Q: The target is 5-carboxymethyl-2-hydroxymuconate isomerase from Pseudomonadota: MPHCIIHYARPLASRVPPEQLVQTVYASALASGLFQGQDIKTRALAFEDYQTGEQQQDFIHVEVRLLSGRTLEQRTALSRHVMDALLALGQQDISLTVQISEMERNSYSKHVS

The starting minibinder is: GLRELTPEERRRDRLARRAFERWFARRGFTEQQTRNFLRMLRRHGVTHEEFYRRLLGDRSDYQ

Computed backbone of the complex, before any changes:
């Protein structure tokens, strides 16, 4: 069950609507073939206060938290799917980063009704 | 795969691509952004039909 968590610089919203960030990351996780669409949880949070080097630079950082059990090769491929989807947005002068994190299966709880 | 598609497979893939383009257009993506995403799918070996089927979460009605 992947949680795709998007952090972005607030000023980016004038270039890329945040709902498009959510849709882009969701679609890239689907494209990876690792998940069923109903299991993908994607959300975005804007940051008002941040420092990115010597000058303020717009950024998008995506963390995909998935249950343990995927191989390093699978996780690497997933990171590339997400990065390529972010690059597809065609933005210039931007910092893009993607992180894949494993969640412990035995401590994860889920309920859907 | 990289194998040649049958005529029927090509038809289904074209229908899926058009449905995919509509999905993106409804959400405000530009044509260039949509083309970039389609290129990404091709680079990763994902057919339009396969992706659109996943997007809907069931068997597609785009026949």
């Amino acid at each position: 069950m992947p949680h795709c968590i998007i952090h972005y610089a607030r000023p980016l919203a004038s270039r890329v609507p945040p709902e498009q960030l959510v849709q882009t990351v969701y679609a890239s996780a689907l494209a990876s073939g690792l998940f069923q669409g109903q299991d993908i949880k994607t959300r975005a949070l804007a940051f008002e206060d941040y420092q990115t080097g010597e000058q303020q630079q717009d950024f998008i950082h995506v963390e995909v938290r998935l249950l343990s059990g995927r191989t390093l090769e699978q996780r690497t491929a997933l990171s590339r799917h997400v990065m390529d989807a972010l690059l597809a947005l065609g933005q210039q002068d931007i910092s893009l980063t993607v992180q894949i994190s494993e969640m412990e299966r035995n401590s994860y709880s889920k309920h859907v009704s | 795969g990289l194998r040649e598609l049958t005529p029927e497979e090509r038809r289904r893939d074209r229908l899926a691509r058009r449905a995919f383009e509509r999905w993106f257009a409804r959400r405000g993506f530009t044509e260039q952004q949509t083309r970039n995403f389609l290129r990404m799918l091709r680079r990763h070996g994902v057919t339009h039909e396969e992706f659109y089927r996943r997007l809907l979460g069931d068997r597609s009605d785009y026949q």

A: All structures and outcomes here come from computation, not experiment.

Q: If you tried Phe29→Tyr in the binder, what would you anticipate for binding?

A: Essentially no predicted change. This loop phenylalanine rests against the target's Gln20 and Gln23. Tyrosine loses Gln23 but hydrogen-bonds to Thr24 and the Gln20 backbone, while binder Met40 gains contact with target Ala85. Gains and losses may cancel, and the starting design remains the baseline.

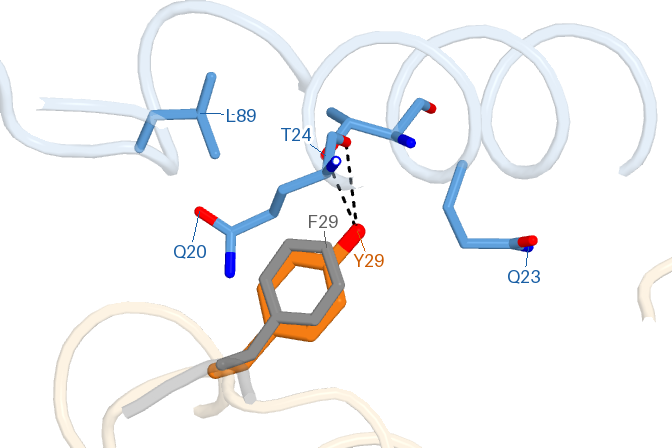
Phe29→Tyr, with the old side chain gray, the new one orange, and target Gln20, Gln23, Thr24 and Leu89 blue. Throughout, dashed lines are the polar contacts of just the one model drawn; the text follows the consensus of the predictions, so the two can differ.

Q: In which direction does Gly28→Lys/Arg54→Phe push binding?

A: Downward, in the prediction. The backbone of loop Gly28 hydrogen-bonds to target Gln20, and Arg54 in helix 3 bonds to the target backbone at Leu30 and Ala31. The mutant's placement is uncertain, but phenylalanine's side chain cannot make arginine's bonds, which may contribute.

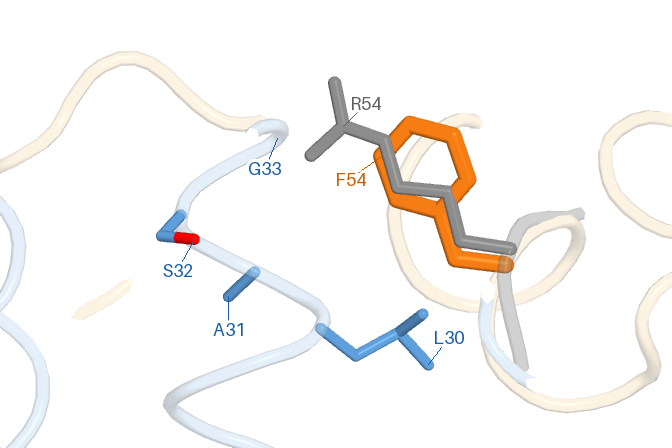
Arg54→Phe beside target Leu30, Ala31, Ser32 and Gly33.

Q: Tell me whether Phe29→Trp/Asn36→Gln affects binding.

A: It seems to: predicted binding weakens. Asn36 in helix 2 lies against target Ala88 and hydrogen-bonds to its backbone. Both replacements are larger and might fit poorly, though there is no reliable structure to show it.

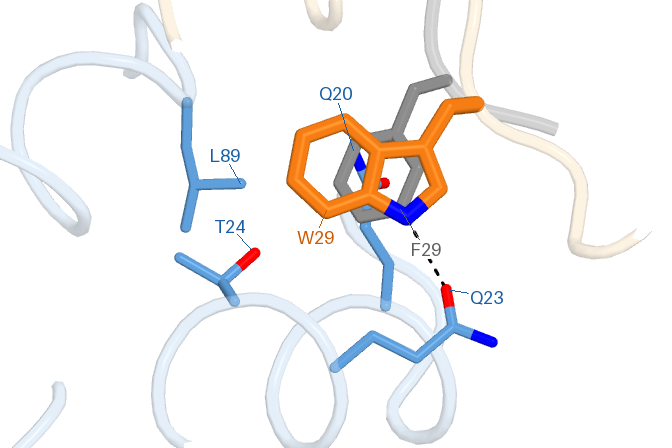
Phe29→Trp beside target Gln20, Gln23, Thr24 and Leu89.

Q: Does Phe29→Pro/Phe51→Tyr make the association less stable?

A: Yes, far less stable as modelled, with no clear binding arrangement. Proline removes the loop's aromatic ring and restricts its backbone. Tyrosine adds a hydroxyl where Phe51, in helix 3, meets the target's nonpolar Ala27 and Ala31. Either could be costly.

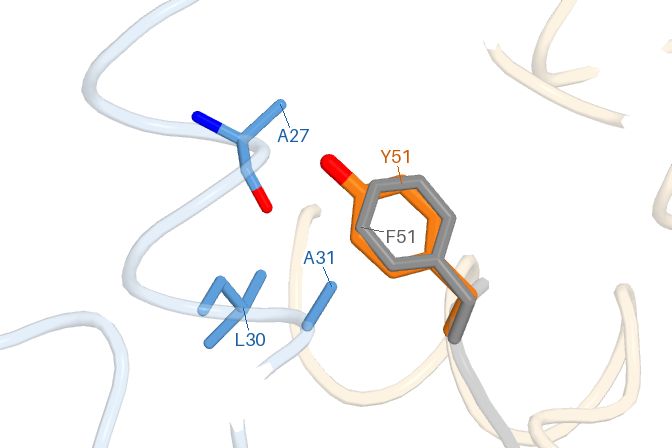
Phe51→Tyr with target Ala27, Leu30 and Ala31.

Q: Suppose Asn36→Tyr/Phe37→Met were present. Would this be a poorer binder?

A: Yes, a far poorer one is predicted. Phe37 in helix 2 covers target Ala27 and Ala85, whose small side chains may suit a flat ring better than flexible methionine. Asn36's bond to target Ala88 is also at risk, but the new contacts are uncertain.

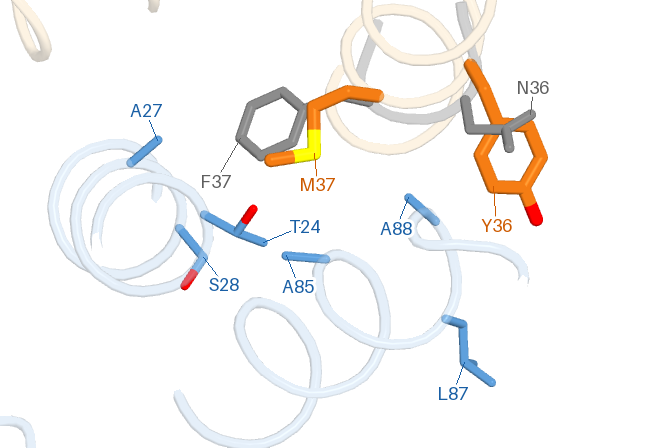
Asn36→Tyr/Phe37→Met near target Ala27, Ala85 and Ala88.

Q: What would you anticipate from Phe20→Leu/Arg27→Thr?

A: A predicted improvement, making this the baseline. Both sit in helix 1, where neither residue at position 20 steadily touches the target. Arg27 contacts target Gln23 and makes a backbone hydrogen bond to Gln20; threonine instead nestles against Glu19, Gln20 and Gln23 and hydrogen-bonds to Gln23. Binder Trp23 gains contacts with target Tyr26 and Ala27 and a backbone bond to Gln23, although binder Phe29 loses Gln23. The shorter threonine may let the helix settle closer, but neither replacement is tested alone.

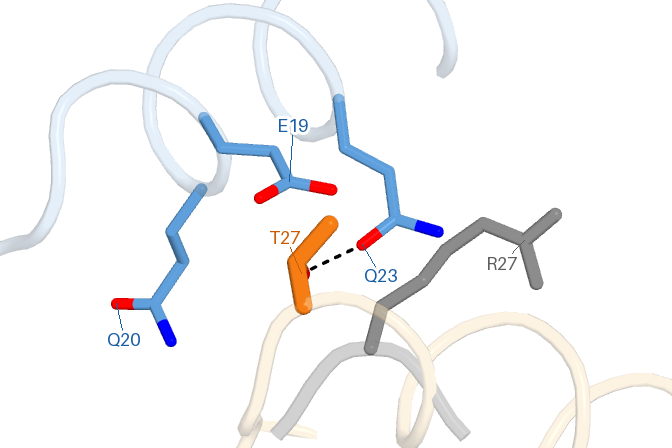
Arg27→Thr beside target Glu19, Gln20 and Gln23.

Q: Which way does Thr6→Ser push binding?

A: Nowhere; predicted binding stays put, as does the baseline. Neither side chain at this loop position makes lasting contact with the target.

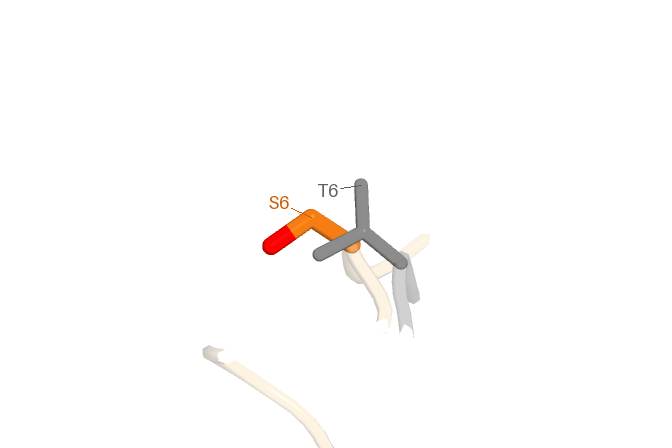
Thr6→Ser, with no target residue close enough to draw.

Q: Tell me whether Phe37→Lys/Arg54→Tyr affects binding.

A: It seems to: computed binding weakens greatly, and the geometry is unresolved. Lysine brings a charge to the site facing target Ala27 and Ala85, while tyrosine may forfeit Arg54's bonds to the target backbone.

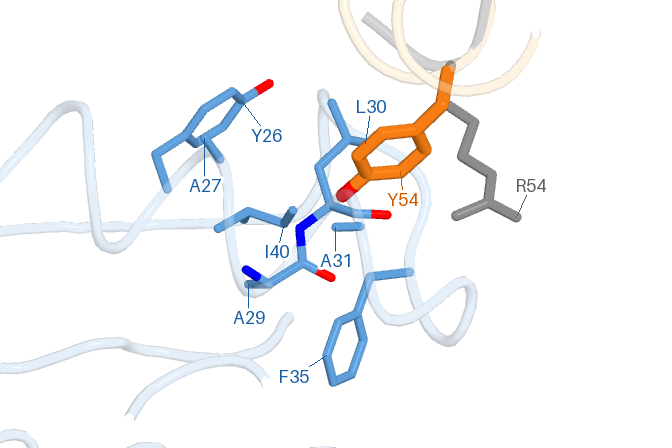
Arg54→Tyr, overlaid on the earlier design's pose, near target Tyr26, Leu30 and Ala31.

Q: Does Phe29→Leu/Phe51→Trp destabilize the association?

A: Yes, severely, the prediction says. In the baseline, Phe29 touches target Gln20, Thr24 and Leu89, and Phe51 touches target Ala27, Leu30 and Ala31. Both replacements remain hydrophobic, suggesting that shape matters, though the mutant cannot be placed reliably.

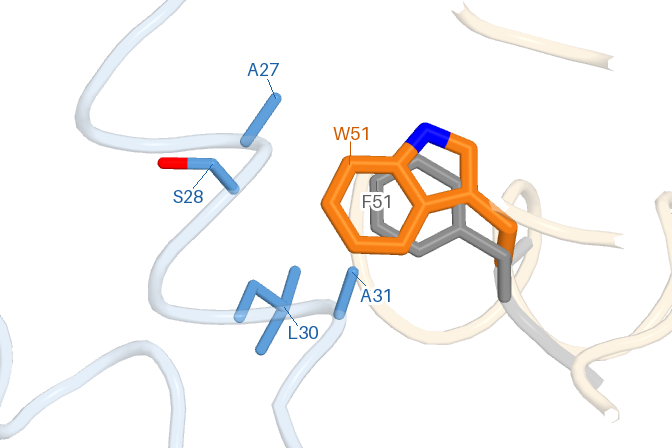
Phe51→Trp with target Ala27, Ser28, Leu30 and Ala31.

Q: Suppose Leu55→Val were present. Would the binder be poorer?

A: No, it is predicted to be better, and valine joins the baseline. Both side chains reach target Leu30 from helix 3, and binder Phe29 regains target Gln23. The smaller valine may let the binder seat itself differently.

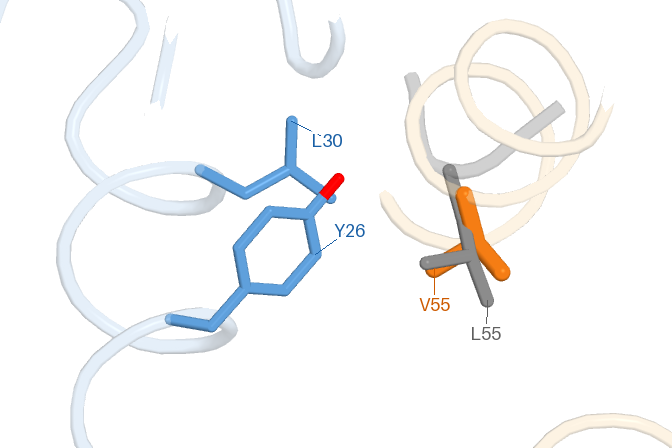
Leu55→Val beside target Tyr26 and Leu30.

Q: If you tried Phe24→Val/Phe37→Tyr, what would you expect?

A: A steep decline in predicted binding. Phe24 in helix 1 lies against target Gln23 and Ala27, so valine could leave a gap. Tyrosine adds a polar group near target Ala27 and Ala85. Without a dependable structure, neither can be singled out.

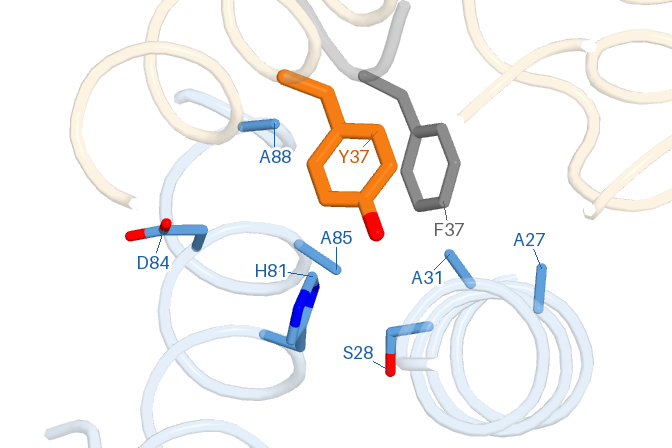
Phe37→Tyr near target Ala27, Ser28 and Ala85.

Q: In which direction does Met40→Arg/Arg43→Lys move binding?

A: Sharply downward, as computed. In helix 2, Met40 covers target Asp84 and Ala85, and Arg43 forms a salt bridge with Asp84. The new contacts are unclear, but arginine may put charge where nonpolar packing is needed, and lysine keeps the charge with less reach.

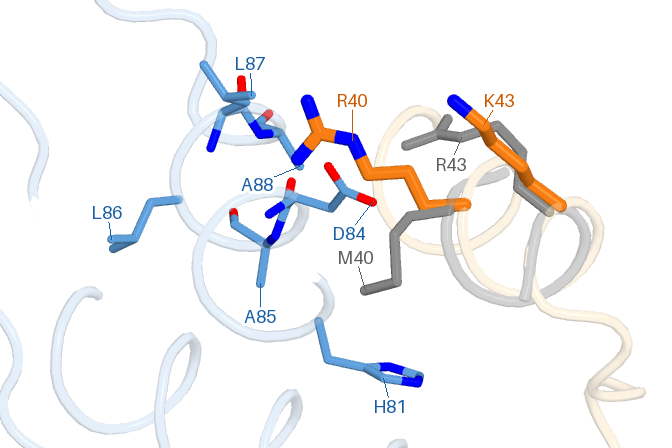
Met40→Arg/Arg43→Lys, overlaid on the earlier design's pose, near target His81, Asp84 and Ala85.

Q: Does Thr27→Val/Met40→Gln affect binding?

A: It seems to: predicted binding is much weaker, with no trustworthy placement. Valine resembles threonine in shape but lacks a hydroxyl to bond with target Gln23. Glutamine makes the side chain facing target Ala85 polar. Either might explain the drop.

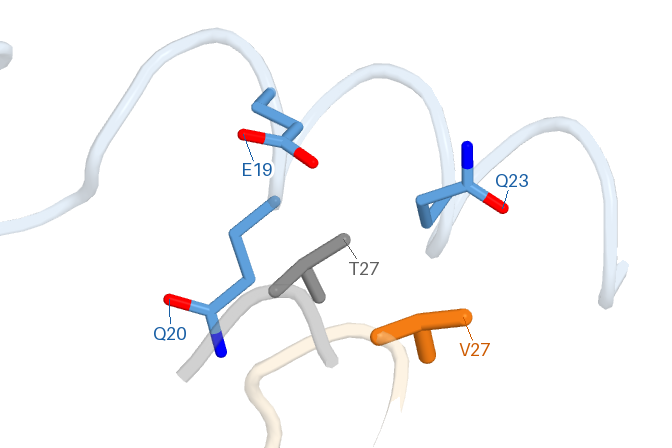
Thr27→Val with target Glu19, Gln20 and Gln23.

Q: Does Gly28→Ala make the association less stable?

A: Yes, the modelled association is less stable. Both residues only graze target Gln20, but neighboring binder Thr27 loses its packing there. The loop may need glycine's backbone freedom, which would also fit the decline of the mutant containing Lys28.

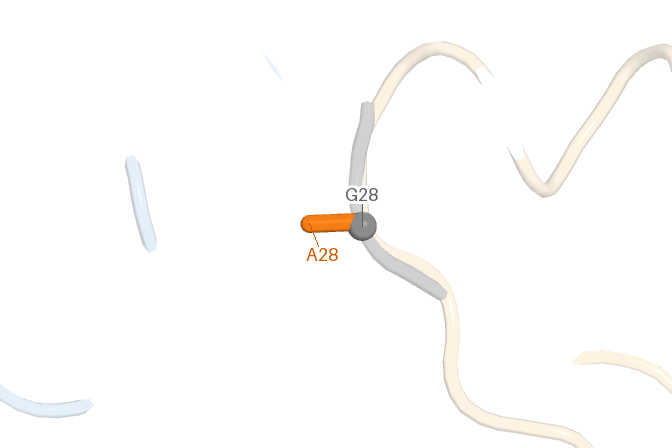
Gly28→Ala, with no target residue near enough to show.

Q: With Leu41→Tyr, would this be a poorer binder?

A: Yes, far poorer by prediction. Leu41 in helix 2 only brushes target Ala31. A bulky tyrosine might crowd the interface or the binder's own core, though its position is uncertain.

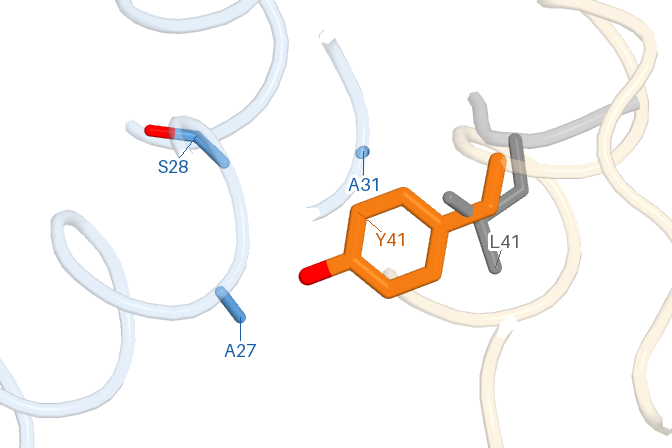
Leu41→Tyr near target Ala27, Ser28 and Ala31.

Q: What outcome would you anticipate for Phe24→Trp/Arg43→Leu?

A: A large predicted decline. Leucine cannot form the salt bridge to target Asp84, and tryptophan may be too big for Phe24's place against target Gln23 and Ala27. No convincing arrangement emerges to separate these possibilities.

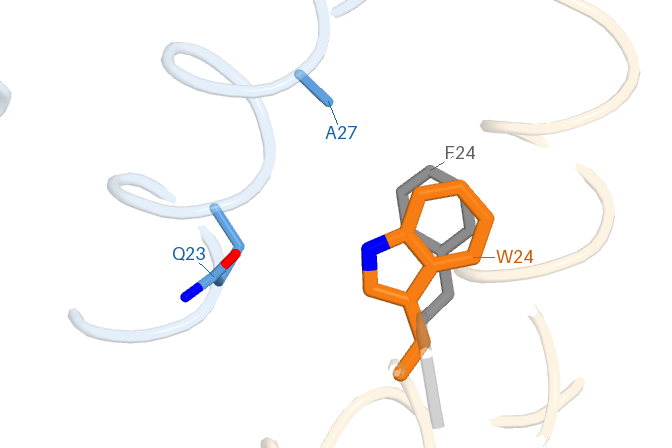
Phe24→Trp beside target Gln23 and Ala27.

Q: Which way does Glu49→Asp/Tyr52→His push binding?

A: Upward, in the prediction, and both replacements enter the baseline. Neither of these helix 3 positions steadily touches the target before or after, so the contacts do not explain the gain.

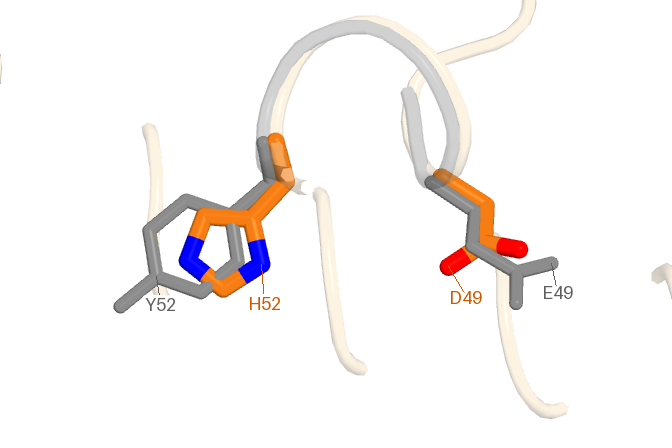
Glu49→Asp/Tyr52→His, with no target residue within drawing range.

Q: Tell me whether Asp61→Asn affects binding.

A: It seems to: computed binding weakens, so Asp61 stays. This loop aspartate skims target Gln36, whereas asparagine has no consistent contact. Losing the charge may matter, but so faint a contact explains little.

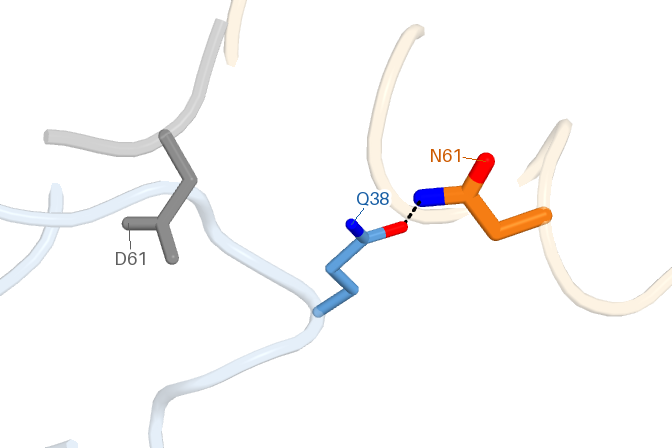
Asp61→Asn near target Gln38, with the old binder overlaid on the new pose.

Q: Which design comes out best overall?

A: The one carrying Phe20→Leu/Arg27→Thr/Glu49→Asp/Tyr52→His/Leu55→Val, predicted to bind far better than the start: GLRELTPEERRRDRLARRALERWFARTGFTEQQTRNFLRMLRRHGVTHDEFHRRVLGDRSDYQ

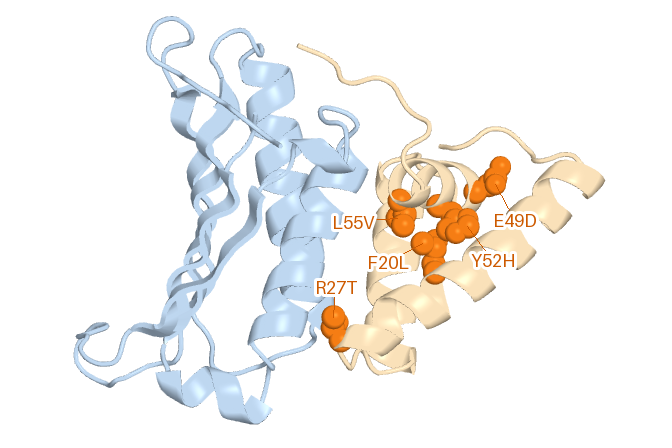
The final complex, with the target pale blue, the binder pale orange, and side chains that differ from the start as orange spheres.

Q: What does this target want from a binder?

A: The predictions favor hydrophobic cover for its alanine-rich helices. The binder's aromatic Trp23, Phe24, Phe37 and Phe51 surround target Ala27, Met40 covers target Ala85, and compact Val55 meets target Leu30. In the binder's loop, they favor Gly28 and phenylalanine or tyrosine at 29.

Polar side chains complete the modelled interface. Naming the binder first, Thr27 bonds to Gln23, Gln33 to Gln20 and the Leu89 backbone, Asn36 to the Ala88 backbone, Arg43 to Asp84, His44 to His81 and Asp84, and Arg54 to the Leu30 and Ala31 backbone.

Single replacements argue against Ala28, Tyr41 and Asn61 in the binder. The predictions also disfavor reshaping its central phenylalanines, adding polarity at 37 or 40, and replacing Arg43 or Arg54, although that evidence comes from paired replacements.